The binder covers a surface of the regulatory protein ArsR from Flavobacteriaceae that runs from the N-terminal segment, across a helix bearing basic side chains, to a pair of strands. All structures and effects described here come from a structural model and, however plausible, remain untested predictions.

Target sequence: MGFTKRHIFDKQQNEIASFTKMIGHPARVSIIQHISENQHCNCNELVKAIGLAQPTISQHLAEIRKTGLLSQTVKGKSLFYSINKDKLNECRRILNDFFVKTQINCSK

Starting binder, an 85-residue minibinder: SKLMKLKKLVKKVIKVLKKALKKYEDDEDKYDLIEYIIEDLEEMLNTENPQELSILLNNAINESQAQIGKKEAKKLKKIIKDIMA

Trial 1 puts leucine in place of the binder's Asp32 and aspartate in place of Glu52. The predicted effect is negative. Asp32, on helix 2, forms a salt bridge with target Arg6, which leucine only grazes. Position 52 still rests against target Val74, so the lost charge pair is the likelier cause.

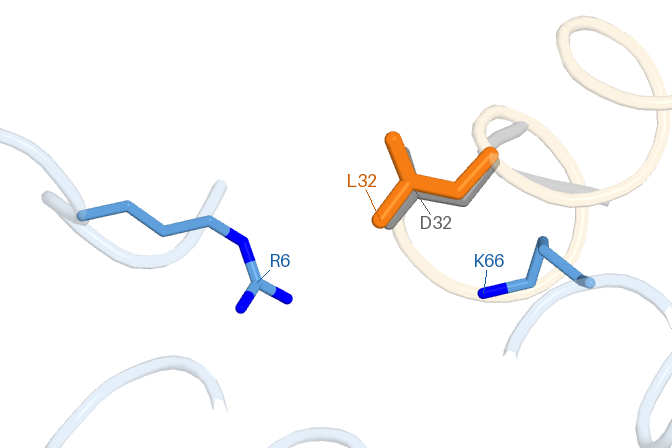
Leucine in place of Asp32 near target Arg6 and Lys66, with the old side chain gray, the new one orange and target residues blue. Dashes in these pictures mark polar contacts in a single prediction; the description keeps to bonds found in a majority of the models.

Trial 2, with arginine in place of Glu25 and lysine in place of Glu63, is expected to reduce affinity sharply. The model cannot place this variant reliably. In the starting binder, loop residue Glu25 touches target Met1, while Glu63 on helix 3 lies against target Ser58 and Ala62 and pairs with Arg65. Lysine there would plausibly repel that arginine.

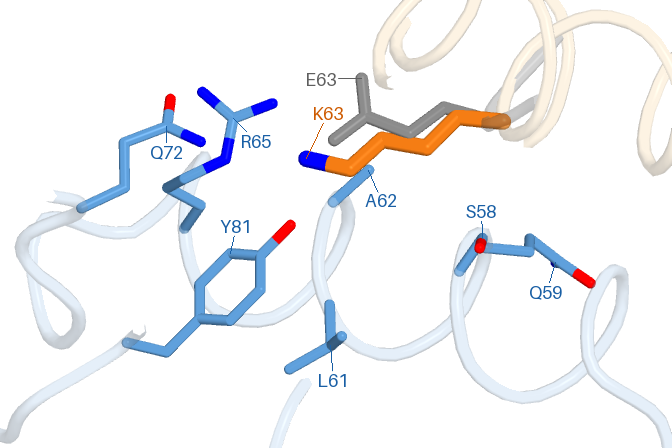
Lysine in place of Glu63, overlaid on the earlier pose near target Ser58, Ala62 and Arg65.

Trial 3 brings aspartate in place of Asn62 and lysine in place of Glu72, and the predicted effect is positive. Asn62 on helix 3 only brushes the target, whereas aspartate hydrogen-bonds to target Gln54. Position 72, on helix 4, makes no lasting contact either way. Nearby, binder Gln65 takes over from Ala66 against target Pro55, and binder Gln67 leaves target Gln59. Both substitutions are carried forward.

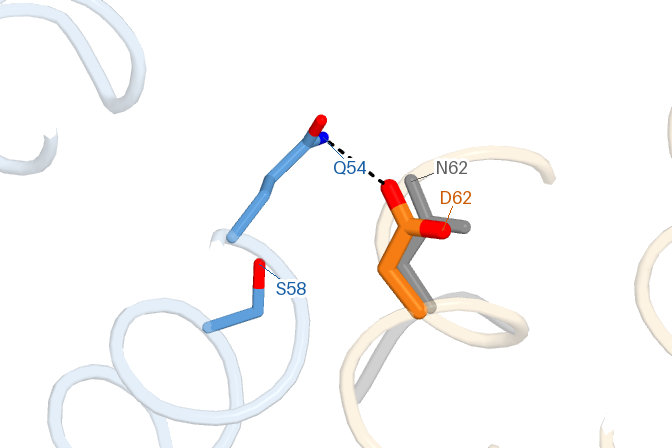
Aspartate in place of Asn62, with target Gln54 and Ser58.

In trial 4, aspartate in place of Lys30 and glutamate in place of Gln65 are expected to reduce affinity relative to the best design so far. Position 30 still skims target Gln59 and position 65 still meets target Pro55, so the contacts do not explain the decline.

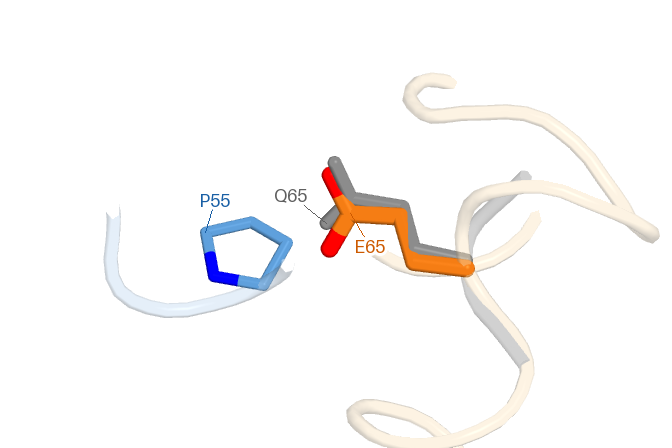
Glutamate in place of Gln65, beside target Pro55.

Trial 5 has leucine in place of Lys30 and proline in place of Asp32, with a negative predicted effect. Position 30 stays marginal, but both Asp32 and binder Glu28 lose their salt bridges to target Arg6. Proline lacks a charge and a backbone amide hydrogen, so it may also disturb helix 2.

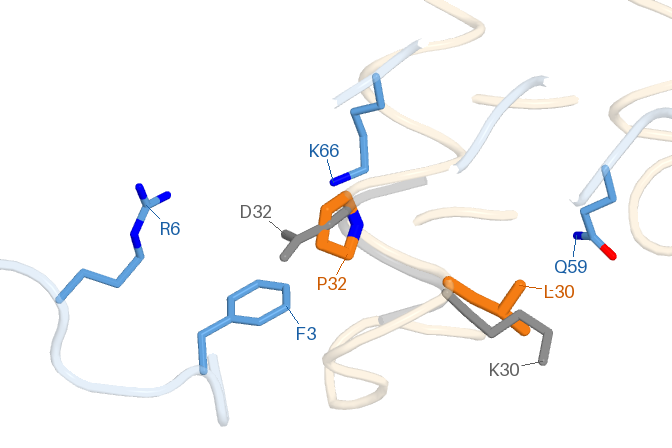
Proline in place of Asp32 and leucine in place of Lys30, near target Arg6, Gln59 and Lys66.

For trial 6, glutamate in place of Tyr24 and aspartate in place of Glu63, the predicted effect is strongly negative. Position 24, on helix 1, loses a faint contact with target Phe3. Asp63 hydrogen-bonds to target Ser58 but no longer pairs with Arg65, suggesting that the charge needs glutamate's extra methylene to reach.

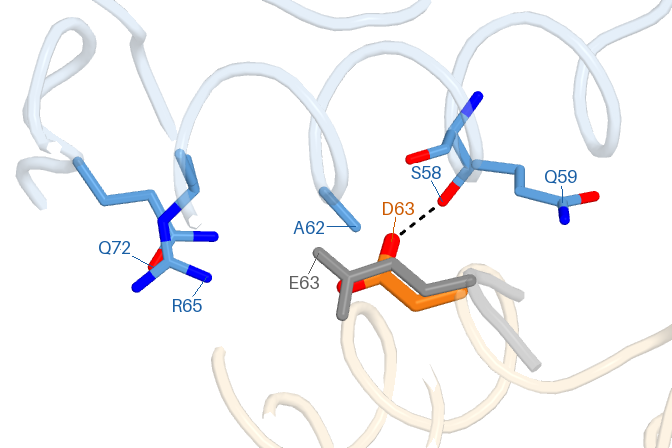
Aspartate in place of Glu63, with target Ser58, Ala62 and Arg65.

Trial 7 uses leucine in place of Tyr36 and isoleucine in place of Gln65. A large reduction in affinity is expected. Tyr36 on helix 2 lies along target Arg65 and Lys66 and hydrogen-bonds to the arginine; leucine keeps the packing but cannot make that bond. Ile65 loses target Pro55, and several contacts elsewhere loosen, so either substitution could be responsible.

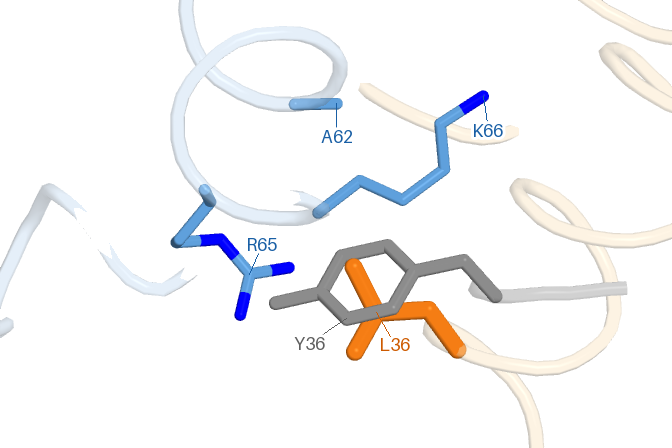
Leucine in place of Tyr36, against target Arg65 and Lys66.

With leucine in place of Glu25 and methionine in place of Leu33, trial 8 is expected to reduce affinity. Position 25 remains peripheral. Leu33 on helix 2 nestles against the target's Gln59, Ala62 and Glu63, while methionine trades Gln59 for Lys66. The compact, branched leucine may fit this patch better.

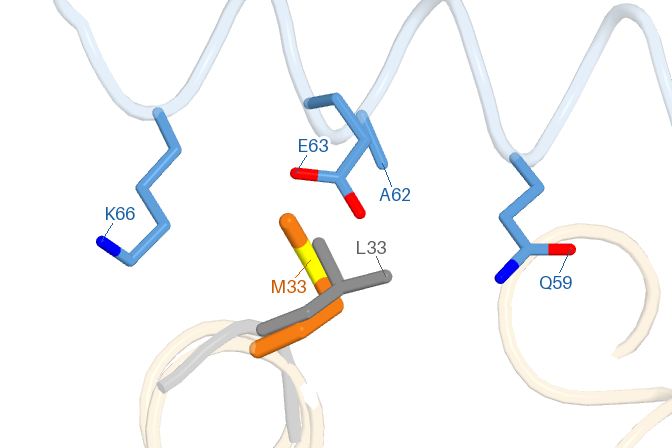
Methionine in place of Leu33, among target Gln59, Ala62, Glu63 and Lys66.

Trial 9 places leucine in place of Ile55 and valine in place of Asn59, both on helix 3. The predicted effect is negative. Leu55 keeps target Val74 and Lys77 and adds Ser78 and Leu79, while binder Leu56 shifts from Val74 to Leu79. Valine still touches target Leu79 but cannot make asparagine's hydrogen bond to Tyr81, a loss the broader packing apparently does not offset.

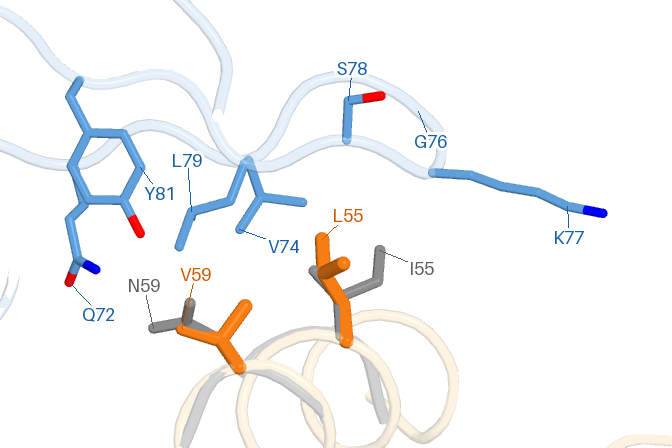
Leucine in place of Ile55 and valine in place of Asn59, facing target Val74, Lys77, Leu79 and Tyr81.

In trial 10, leucine in place of Asp26 and aspartate in place of Tyr36 have a strongly negative predicted effect. Loop position 26 gives up only glancing contacts. Asp36 touches target Lys66 but loses Arg65 altogether. A short acid seems a poor replacement for the ring and hydroxyl, even beside basic residues.

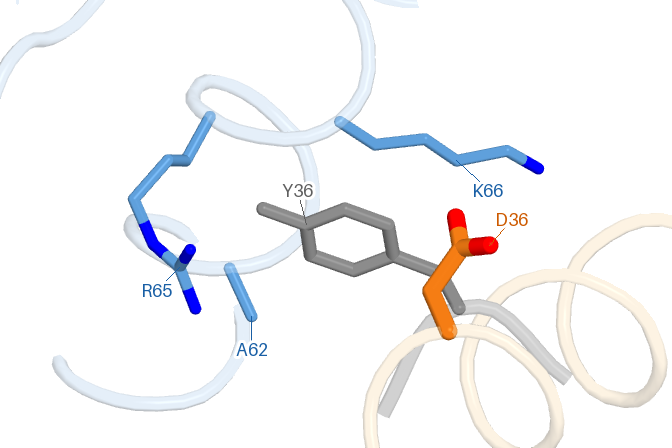
Aspartate in place of Tyr36, near target Arg65 and Lys66.

Trial 11 combines glutamate in place of Asp32 with aspartate in place of Glu63 and is expected to reduce affinity greatly. No dependable binding arrangement emerges, although both charges are preserved. The original residues pair with target Arg6 and Arg65 respectively, so side-chain length probably matters at one or both sites.

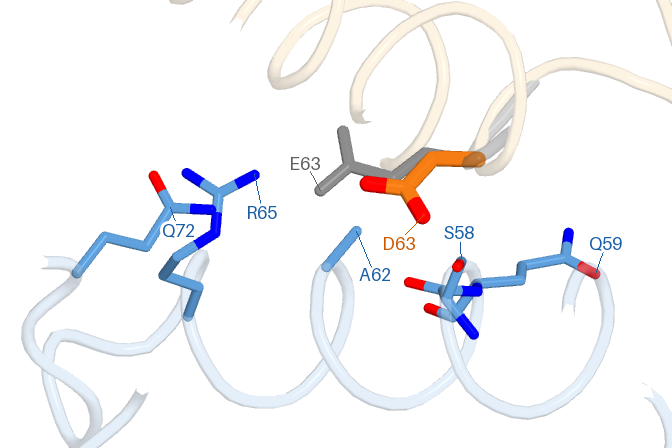
Aspartate in place of Glu63, overlaid on the earlier pose near target Ser58, Ala62 and Arg65.

Trial 12 introduces tyrosine in place of Glu25 and histidine in place of Glu63; the predicted effect is heavily negative. Tyr25 settles against target Met1. His63 hydrogen-bonds to target Ser58 and touches Leu61 and Ala62, but the Arg65 salt bridge disappears, as does binder Asp62's bond to target Gln54. As with aspartate, bonding to the serine seems not to compensate.

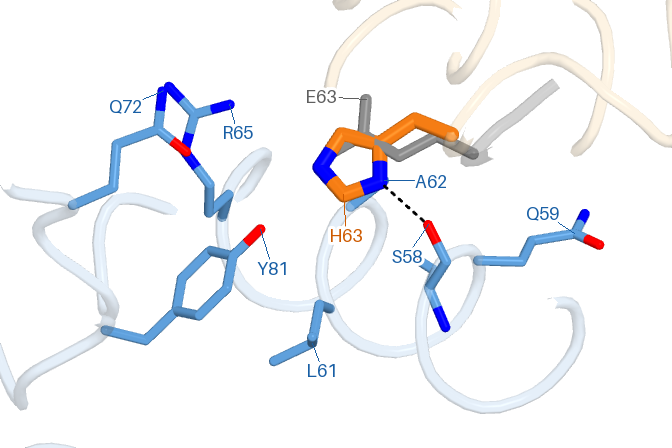
Histidine in place of Glu63, with target Ser58, Leu61, Ala62 and Arg65.

In trial 13, phenylalanine in place of Lys12 and asparagine in place of Asp62 leave predicted affinity essentially unchanged, and neither is kept. Position 12 on helix 1 stays clear of the target. Restoring asparagine removes the hydrogen bond to target Gln54, which casts doubt on that bond as the source of the gain in trial 3.

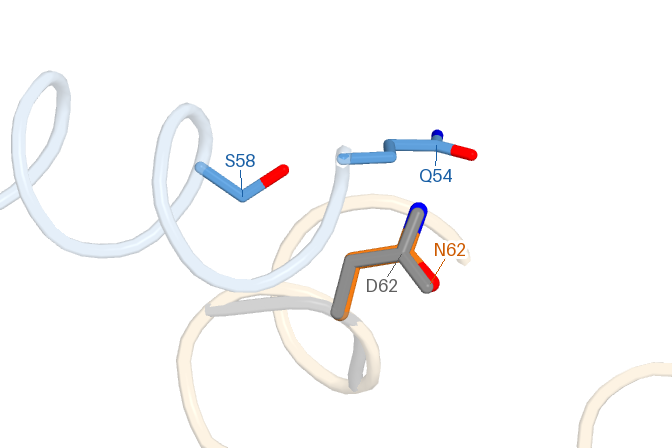
Asparagine in place of Asp62, near target Gln54 and Ser58.

Trial 14 sets lysine in place of Asp26 and lysine in place of Glu28. Affinity is expected to fall steeply. Glu28 on helix 2 rests on target Phe3 and Thr4, hydrogen-bonds to the threonine's side chain and backbone, and pairs with Arg6. Neither lysine holds the target, and binder Tyr31 and Asp32 lose target Phe3 and Arg6 respectively. Positive charge probably drives this region away.

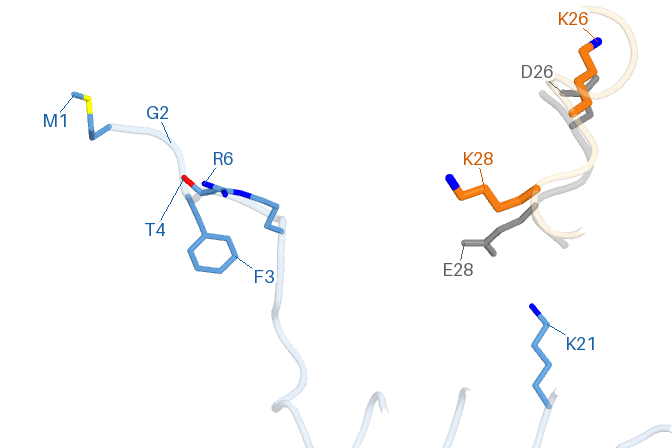
Lysines in place of Glu28 and Asp26, near target Phe3, Thr4 and Arg6.

Trial 15, with glutamine in place of Asp40 and phenylalanine in place of Gln67, is expected to enhance affinity. On helix 2, Gln40 exchanges a salt bridge with target Arg65 for a hydrogen bond. On helix 3, Phe67 lies against target Gln59, which Gln67 no longer reached. The ring may help by covering that side chain, though the two effects cannot be separated. Both substitutions join the best design so far.

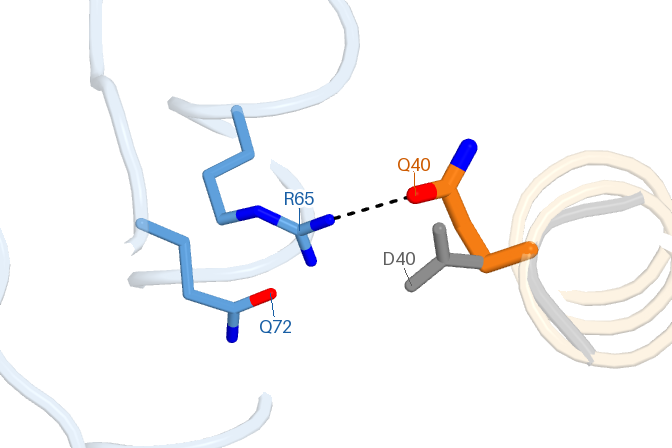
Glutamine in place of Asp40, with target Arg65 and Gln72.

Trial 16 pairs leucine in place of Glu28 with valine in place of Asn59, and the predicted effect is strongly negative. Leu28 only skims target Met1 and Gly2, abandoning the bonds to Thr4 and Arg6, and Val59 again lacks the bond to target Tyr81. Binder Tyr31 and Gln40 also lose their partners. Since a neutral residue fares badly too, glutamate's own bonds probably matter at position 28, beyond avoiding repulsion.

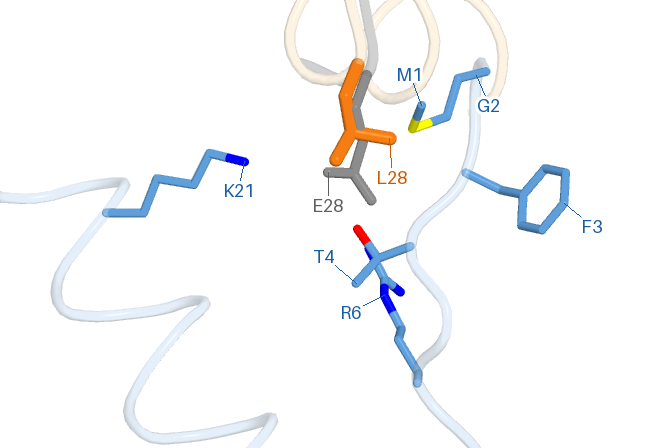
Leucine in place of Glu28, near target Met1, Gly2, Thr4 and Arg6.

The best design overall comes from trial 15 and carries Gln40, Asp62, Phe67 and Lys72. It is predicted to be far better than the start, with a confidently modelled interface.

Final sequence: SKLMKLKKLVKKVIKVLKKALKKYEDDEDKYDLIEYIIEQLEEMLNTENPQELSILLNNAIDESQAFIGKKKAKKLKKIIKDIMA

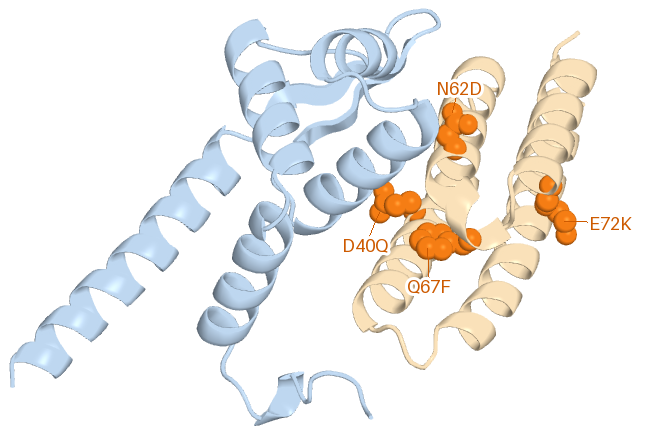
The whole final complex, with the target pale blue, the binder pale orange and side chains that differ from the start as orange spheres.

The predictions favor a binder whose helices 2 and 3 meet the target's arginines with well-placed acids: Glu28 and Asp32 at target Arg6, and the full-length Glu63 at target Arg65. They also favor Tyr36 for packing and hydrogen bonding at Arg65, leucine at position 33 against the target helix, and Asn59 for its bond to target Tyr81. Neutral Gln40 together with aromatic Phe67 is favored, while Asp62 appears optional. Binder Asp29 at target Lys21, Tyr31 at target Phe3, and Ile55 and Leu56 at target Val74 complete the interface, though of these only Ile55 is varied.

Because substitutions come in pairs, each preference is an inference. The predictions argue against positive charge at binder positions 28 and 63, a shorter acid or histidine at 63, proline at 32, and nonpolar replacements for the bonding side chains at 28, 32, 36 and 59.